User: The target is NADPH:quinone reductase from Bacillales, possibly a single domain of it: MKAIVMEEYGDKDVLNYTDIKEPELKANDVLIEIKATSVNPVDWQIRAGYLQQAIPYEFPLIIGWDAAGVVKKVGSDVTKFSVGDEVFSSPDMMRNGTYAEYVAVDVFRK

The starting nanobody is: QVQLQESGGGLVQAGGSLRLSCAASGTTGSILIDGWYRQAPGKERELVAGIYYDGRIEYADSVKSRFTISRDNAKNTVYLQMNSLKPEDTAVYYCAALIRDDTLLYYWGQGTQVTVSS

Predicted complex (target, then binder):
Amino acid sequence: MKAIVMEEYGDKDVLNYTDIKEPELKANDVLIEIKATSVNPVDWQIRAGYLQQAIPYEFPLIIGWDAAGVVKKVGSDVTKFSVGDEVFSSPDMMRNGTYAEYVAVDVFRK
Amino acid sequence: QVQLQESGGGLVQAGGSLRLSCAASGTTGSILIDGWYRQAPGKERELVAGIYYDGRIEYADSVKSRFTISRDNAKNTVYLQMNSLKPEDTAVYYCAALIRDDTLLYYWGQGTQVTVSS
Repeated sequence: MKAIVMEEYGDKDVLNYTDIKEPELKANDVLIEIKATSVNPVDWQIRAGYLQQAIPYEFPLIIGWDAAGVVKKVGSDVTKFSVGDEVFSSPDMMRNGTYAEYVAVDVFRK
Repeated sequence: QVQLQESGGGLVQAGGSLRLSCAASGTTGSILIDGWYRQAPGKERELVAGIYYDGRIEYADSVKSRFTISRDNAKNTVYLQMNSLKPEDTAVYYCAALIRDDTLLYYWGQGTQVTVSS
């Protein structure tokens, strides 16, 4: 999938538009095809490394944690959502984010 | 449930002062960022001030030297002291907190109106 990926903390120039693997879909996840995302101040705060001692992210990292889109796949334990559902989500910020074509979101923790 | 409760908004003349408060409840998680945002009519929401878990503080350039953020950890409450208020400071002010427990999520208050008359 296409995504905006960072390999290290820093300024805007650490962000690279590239191909990466689609998110791994867990049993409690839905895979959302992202139609829209928002840019929030927390996105650049995490990019700059201001939280790295509290939350050490692994690289490559995709930031952004607001998505509007369509459910593309559902995990094996998901019963409340179906493929084709239109959804909004602010995903768990410990996982790879929404600056991408797809995001995996745990629907039982939200 | 996490709940953020704002207070201290209102109407004030230019040059005046207000103190906003935000009390967080309903969580046992760690607050990593406490912040104040504002949104004026027809404008995008903007960061006003933030305070990090390690005590680092940020201000928007437009409010530096006039606004002061502080936190009372015993009360789980963040404050915004707003001095030398200008009509341009008129907005709805939202408190927000980044809270880590089983997840890492950003929570928002309902907002409080601040109106600065000339």

Where do they meet?

Model: The site spans a helical target surface, including P41, V42, Q45, Y50, L51 and A54, and loop residues such as I55, D92, M93 and M94. Numbering is sequential along each chain, without an antibody scheme. All structures and binding effects here are computed, not measured.

User: Binder L98, in CDR3, rests against target M93. What does L98T do?

Model: Predicted binding is far weaker, with no reliable placement of the nanobody. Threonine is smaller and more polar, so it may lose useful packing in this setting.

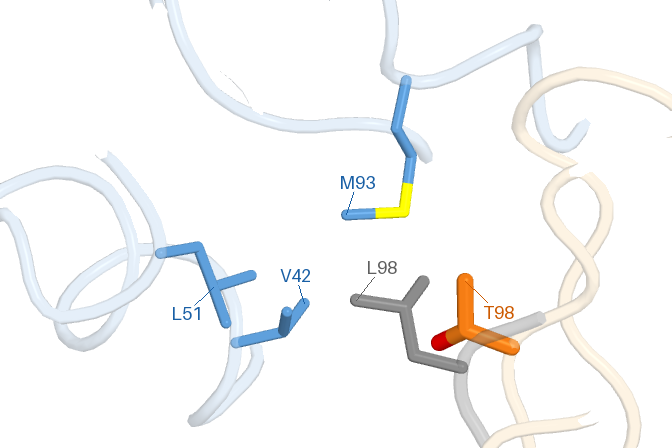
L98T is shown with target V42, L51 and M93, the old side chain gray, the new orange and the target blue. Throughout, dashed lines are the polar contacts of just the one model drawn; the text follows the consensus of the predictions, so the two can differ.

User: And I33Q+L104Y? Binder I33 touches target L51, while L104 packs against target I55, M93 and M94 and hydrogen-bonds through its backbone to D92 and M93.

Model: The variant comes out far behind in the prediction, and its pose is uncertain. Added polarity or bulk could disturb these hydrophobic contacts, but neither substitution is isolated.

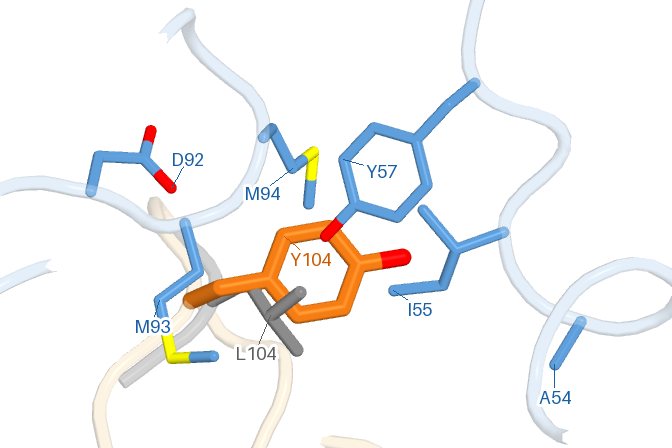
L104Y appears with target I55, D92, M93 and M94.

User: What about L104I alone, at that same patch?

Model: It is expected to reduce affinity. No dependable pose emerges, but isoleucine branches nearer the backbone, suggesting that shape matters beyond hydrophobicity.

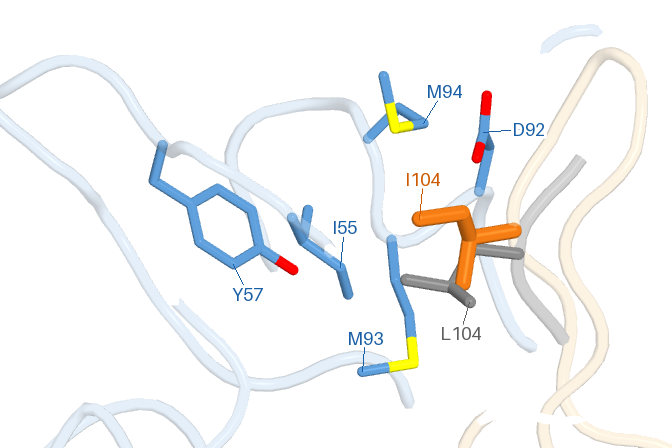
L104I sits beside target I55, M93 and M94.

User: In CDR2, Y52 hydrogen-bonds to target Q45 and lies against Q45, Y50 and L51. How does Y52T fare?

Model: It is predicted to bind more tightly and becomes the parent, the design that later variants build on and are compared with. T52 holds no steady contact, while binder L105 gains one with target D92. Removing the ring may let the nanobody settle better.

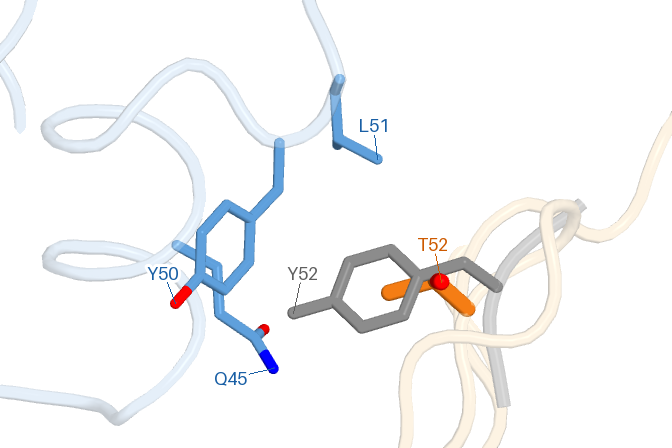
Y52T is drawn with target Q45, Y50 and L51.

User: Binder Y53 touches target L51 and A54, and binder R100 meets target I55 and M94. What happens with Y53N+R100A?

Model: Predicted binding is much weaker, and the docking is unclear. Both side chains shrink, so lost packing at either could be responsible.

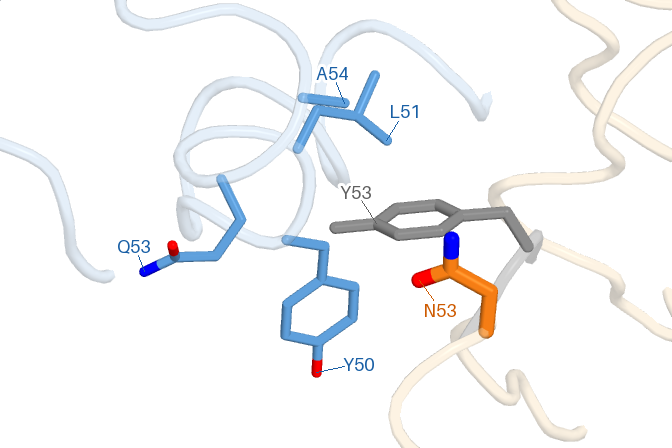
Y53N appears with target Y50, L51, Q53 and A54.

User: And Y53K alone, replacing that ring against target L51 and A54?

Model: It falls far behind the parent in the prediction, without a trustworthy pose. A flexible, charged lysine probably covers this nonpolar surface poorly.

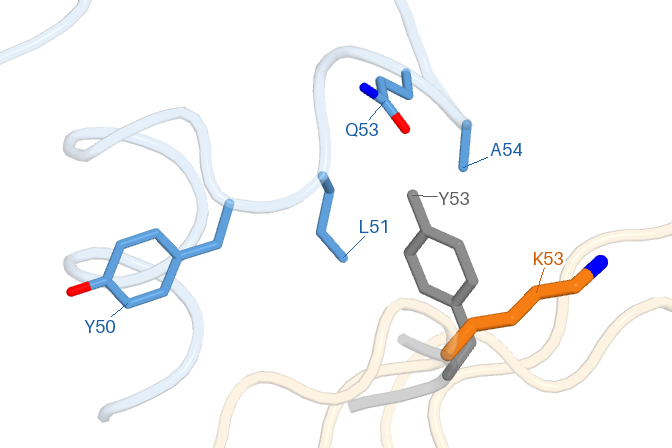
Y53K is shown near target L51 and A54.

User: In CDR1, L32 contacts target L51, A54 and I55. What about L32F+L104I, which also alters the leucine against target M93 and M94?

Model: The pair is expected to reduce affinity sharply, and its contacts cannot be assigned. L104I is unfavorable alone in the starting design, and phenylalanine might add crowding.

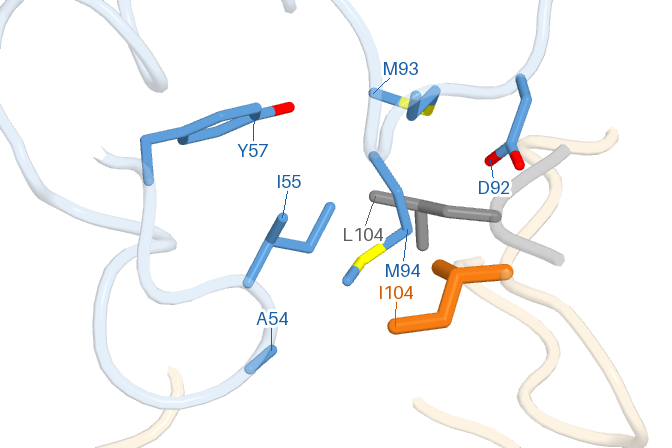
L104I is drawn with target A54, I55, M93 and M94.

User: Y53W+L104Y enlarges the residues facing target L51 and M93, respectively. What follows?

Model: It is predicted to bind far more weakly, with no settled orientation. Both variants carrying Y104 fare poorly, hinting at a tight space, but tryptophan's own effect is unknown.

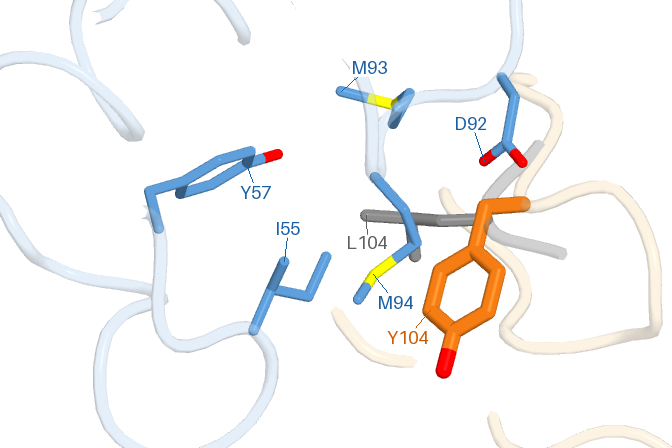
L104Y appears beside target I55, Y57, M93 and M94.

User: Binder Y106 leans on target V42. How about Y106R?

Model: A large drop in affinity is expected. The pose is unresolved, though a charged group plausibly suits valine less than an aromatic ring does.

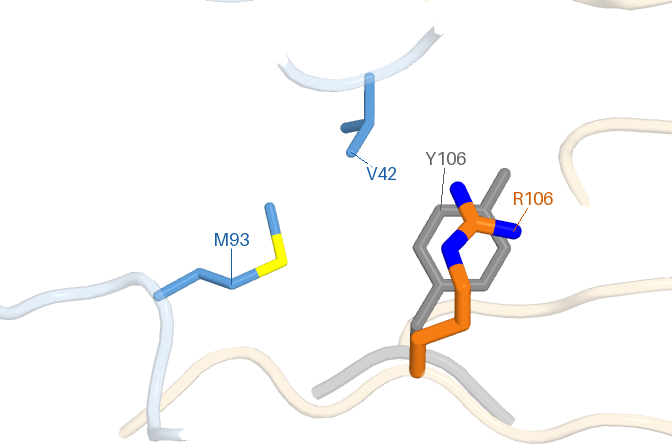
Y106R is shown with target V42 and M93.

User: What does L104V do where leucine meets target I55, M93 and M94?

Model: Predicted binding is far weaker, with no convincing complex. Valine branches like isoleucine and is shorter, so it may fill the patch even less well.

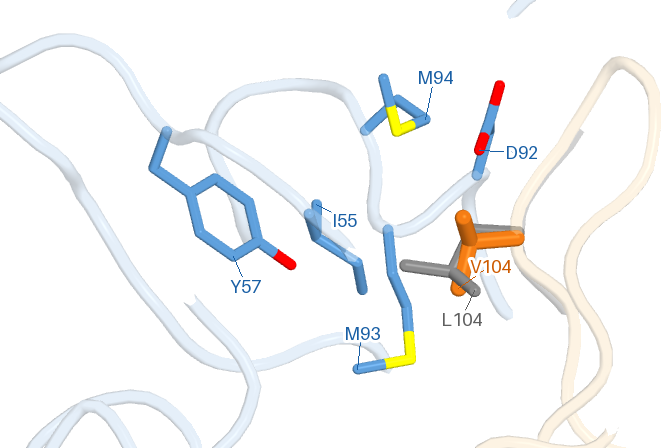
L104V sits near target I55, M93 and M94.

User: L104G+L105F changes that leucine and its neighbor, which touches target D92. What is the result?

Model: It lands far behind in the prediction and cannot be placed reliably. Losing the L104 side chain is a likely cause, although F105 could contribute.

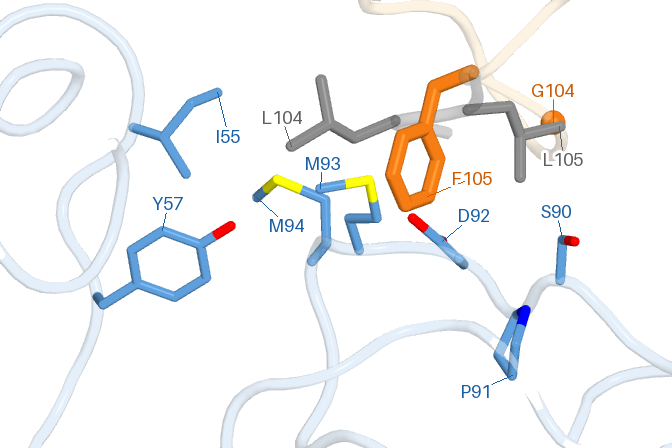
L104G+L105F appears with target I55 and S90 through M94.

User: And L32I, where leucine lies against target L51, A54 and I55?

Model: This variant is predicted to bind much more weakly. Its contacts are uncertain, but branching next to the backbone may fit badly here.

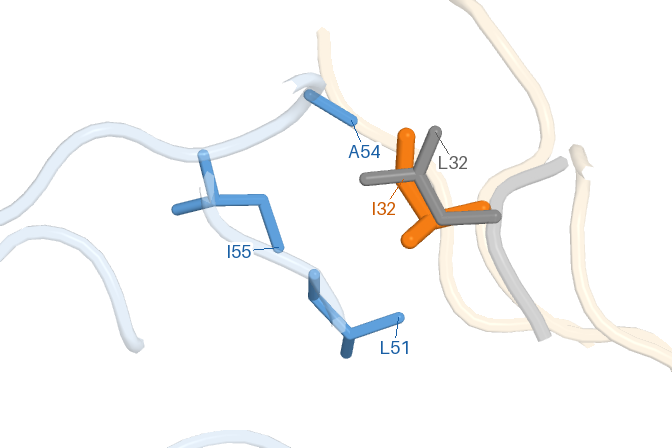
L32I is drawn with target L51, A54 and I55.

User: What about L32M, facing those same residues?

Model: It is expected to enhance affinity and becomes the parent. M32 touches target L51 and I55, binder E58 gains a hydrogen bond to target Y50, and binder L105 loses its packing against target D92. An unbranched, flexible chain may adapt better than leucine or isoleucine.

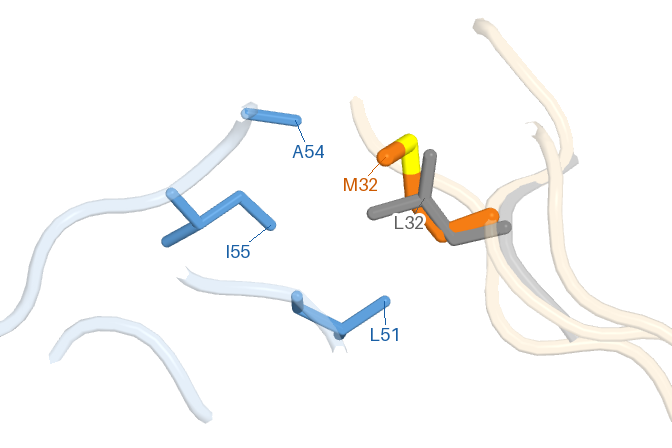
L32M is shown with target L51, A54 and I55.

User: Binder T52 now touches target Y50. What does the reversal T52Y do?

Model: Predicted binding is weaker, so threonine stays. Tyrosine recovers its original contacts, including the hydrogen bond to target Q45, but binder E58 loses its bond to target Y50. The ring may obstruct a better arrangement of its neighbors.

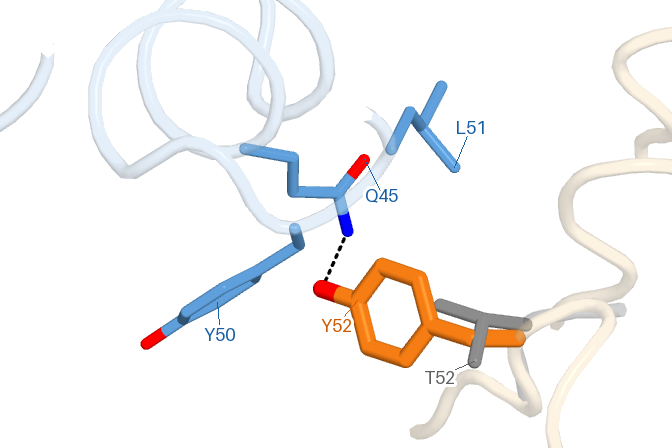
T52Y appears with target Q45, Y50 and L51.

User: Binder R56 also rests on target Y50. How does R56G fare?

Model: It comes out behind in the prediction. Glycine makes no lasting contact, suggesting that arginine's long chain usefully covers the target ring.

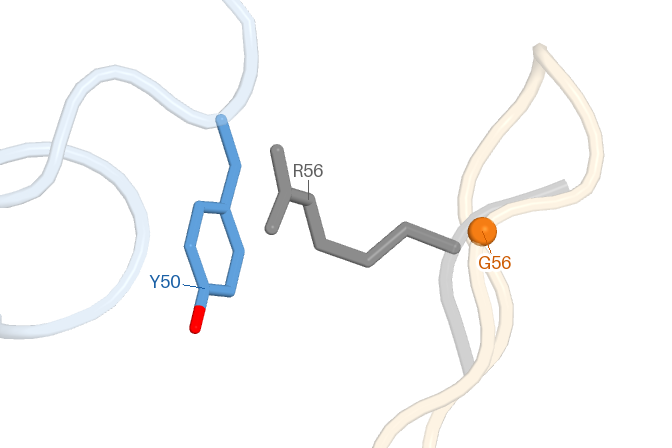
R56G is drawn beside target Y50.

User: And L98T+L105G? Binder L98 packs against target M93, while L105 only grazes target S90, P91 and D92.

Model: Predicted binding is stronger, and both substitutions enter the parent. T98 still meets target M93, which G105 just brushes. Binder Y37 gains a hydrogen bond to target Q45, Y106 reaches target N40, L47 moves from target P41 to W44, and M32 leaves target I55. Since L98T alone is strongly unfavorable in the starting design, glycine or the intervening substitutions may allow a shift that accommodates it.

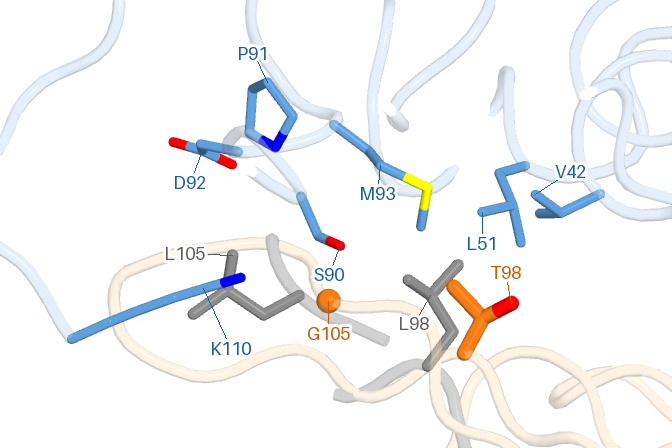
L98T+L105G appears with target V42, L51 and S90 through M93.

User: Binder D102 makes only glancing contact with target M94 and R109. What about D102L?

Model: It is predicted to bind far more weakly. Leucine packs against target R109, so that contact does not explain the drop. Aspartate may offer a favorable charge or support the loop's shape.

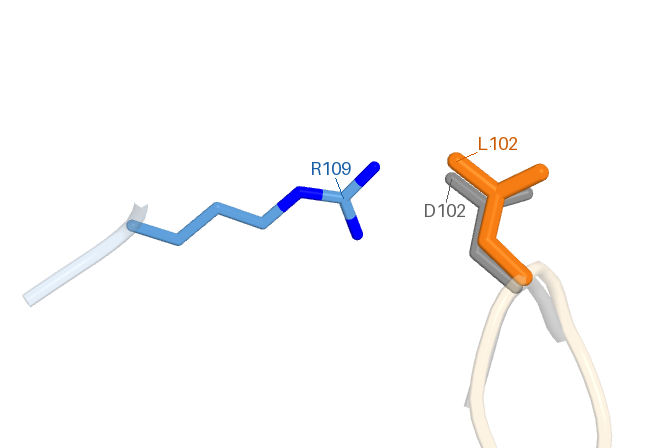
D102L is shown beside target R109.

User: Which design is best overall?

Model: The one carrying L32M+Y52T+L98T+L105G comes out far ahead of the start in the prediction, with a confidently modelled interface: QVQLQESGGGLVQAGGSLRLSCAASGTTGSIMIDGWYRQAPGKERELVAGITYDGRIEYADSVKSRFTISRDNAKNTVYLQMNSLKPEDTAVYYCAATIRDDTLGYYWGQGTQVTVSS

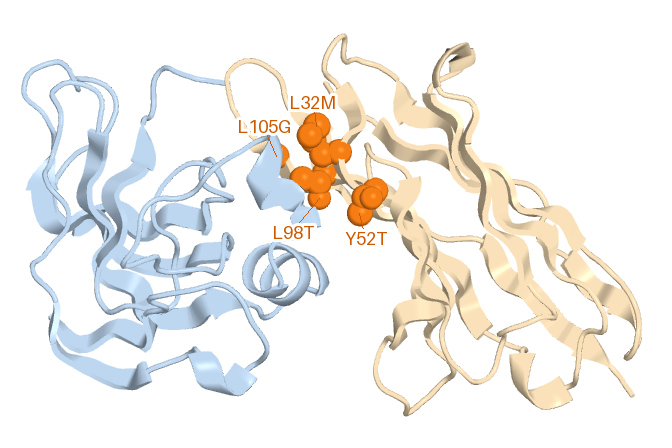
The whole complex shows the target pale blue, the binder pale orange and the substituted side chains as orange spheres.

User: What does this target want from a binder?

Model: The predictions favor closely fitted hydrophobic contacts: leucine at binder 104 against target I55, M93 and M94, with its backbone bonded to the target loop, and flexible methionine at 32 against target L51. They favor keeping binder Y53 over target L51 and A54, and Y106 over target V42. Around target Y50, they prefer a small threonine at binder 52 and arginine at 56, with E58 free to hydrogen-bond. Binder T98 is favored only in combination, alongside G105, M32 and T52.

They argue against isoleucine at binder 32 or 104, valine at 104, positive side chains replacing Y53 or Y106, removing the R56 side chain, and exchanging D102 for leucine.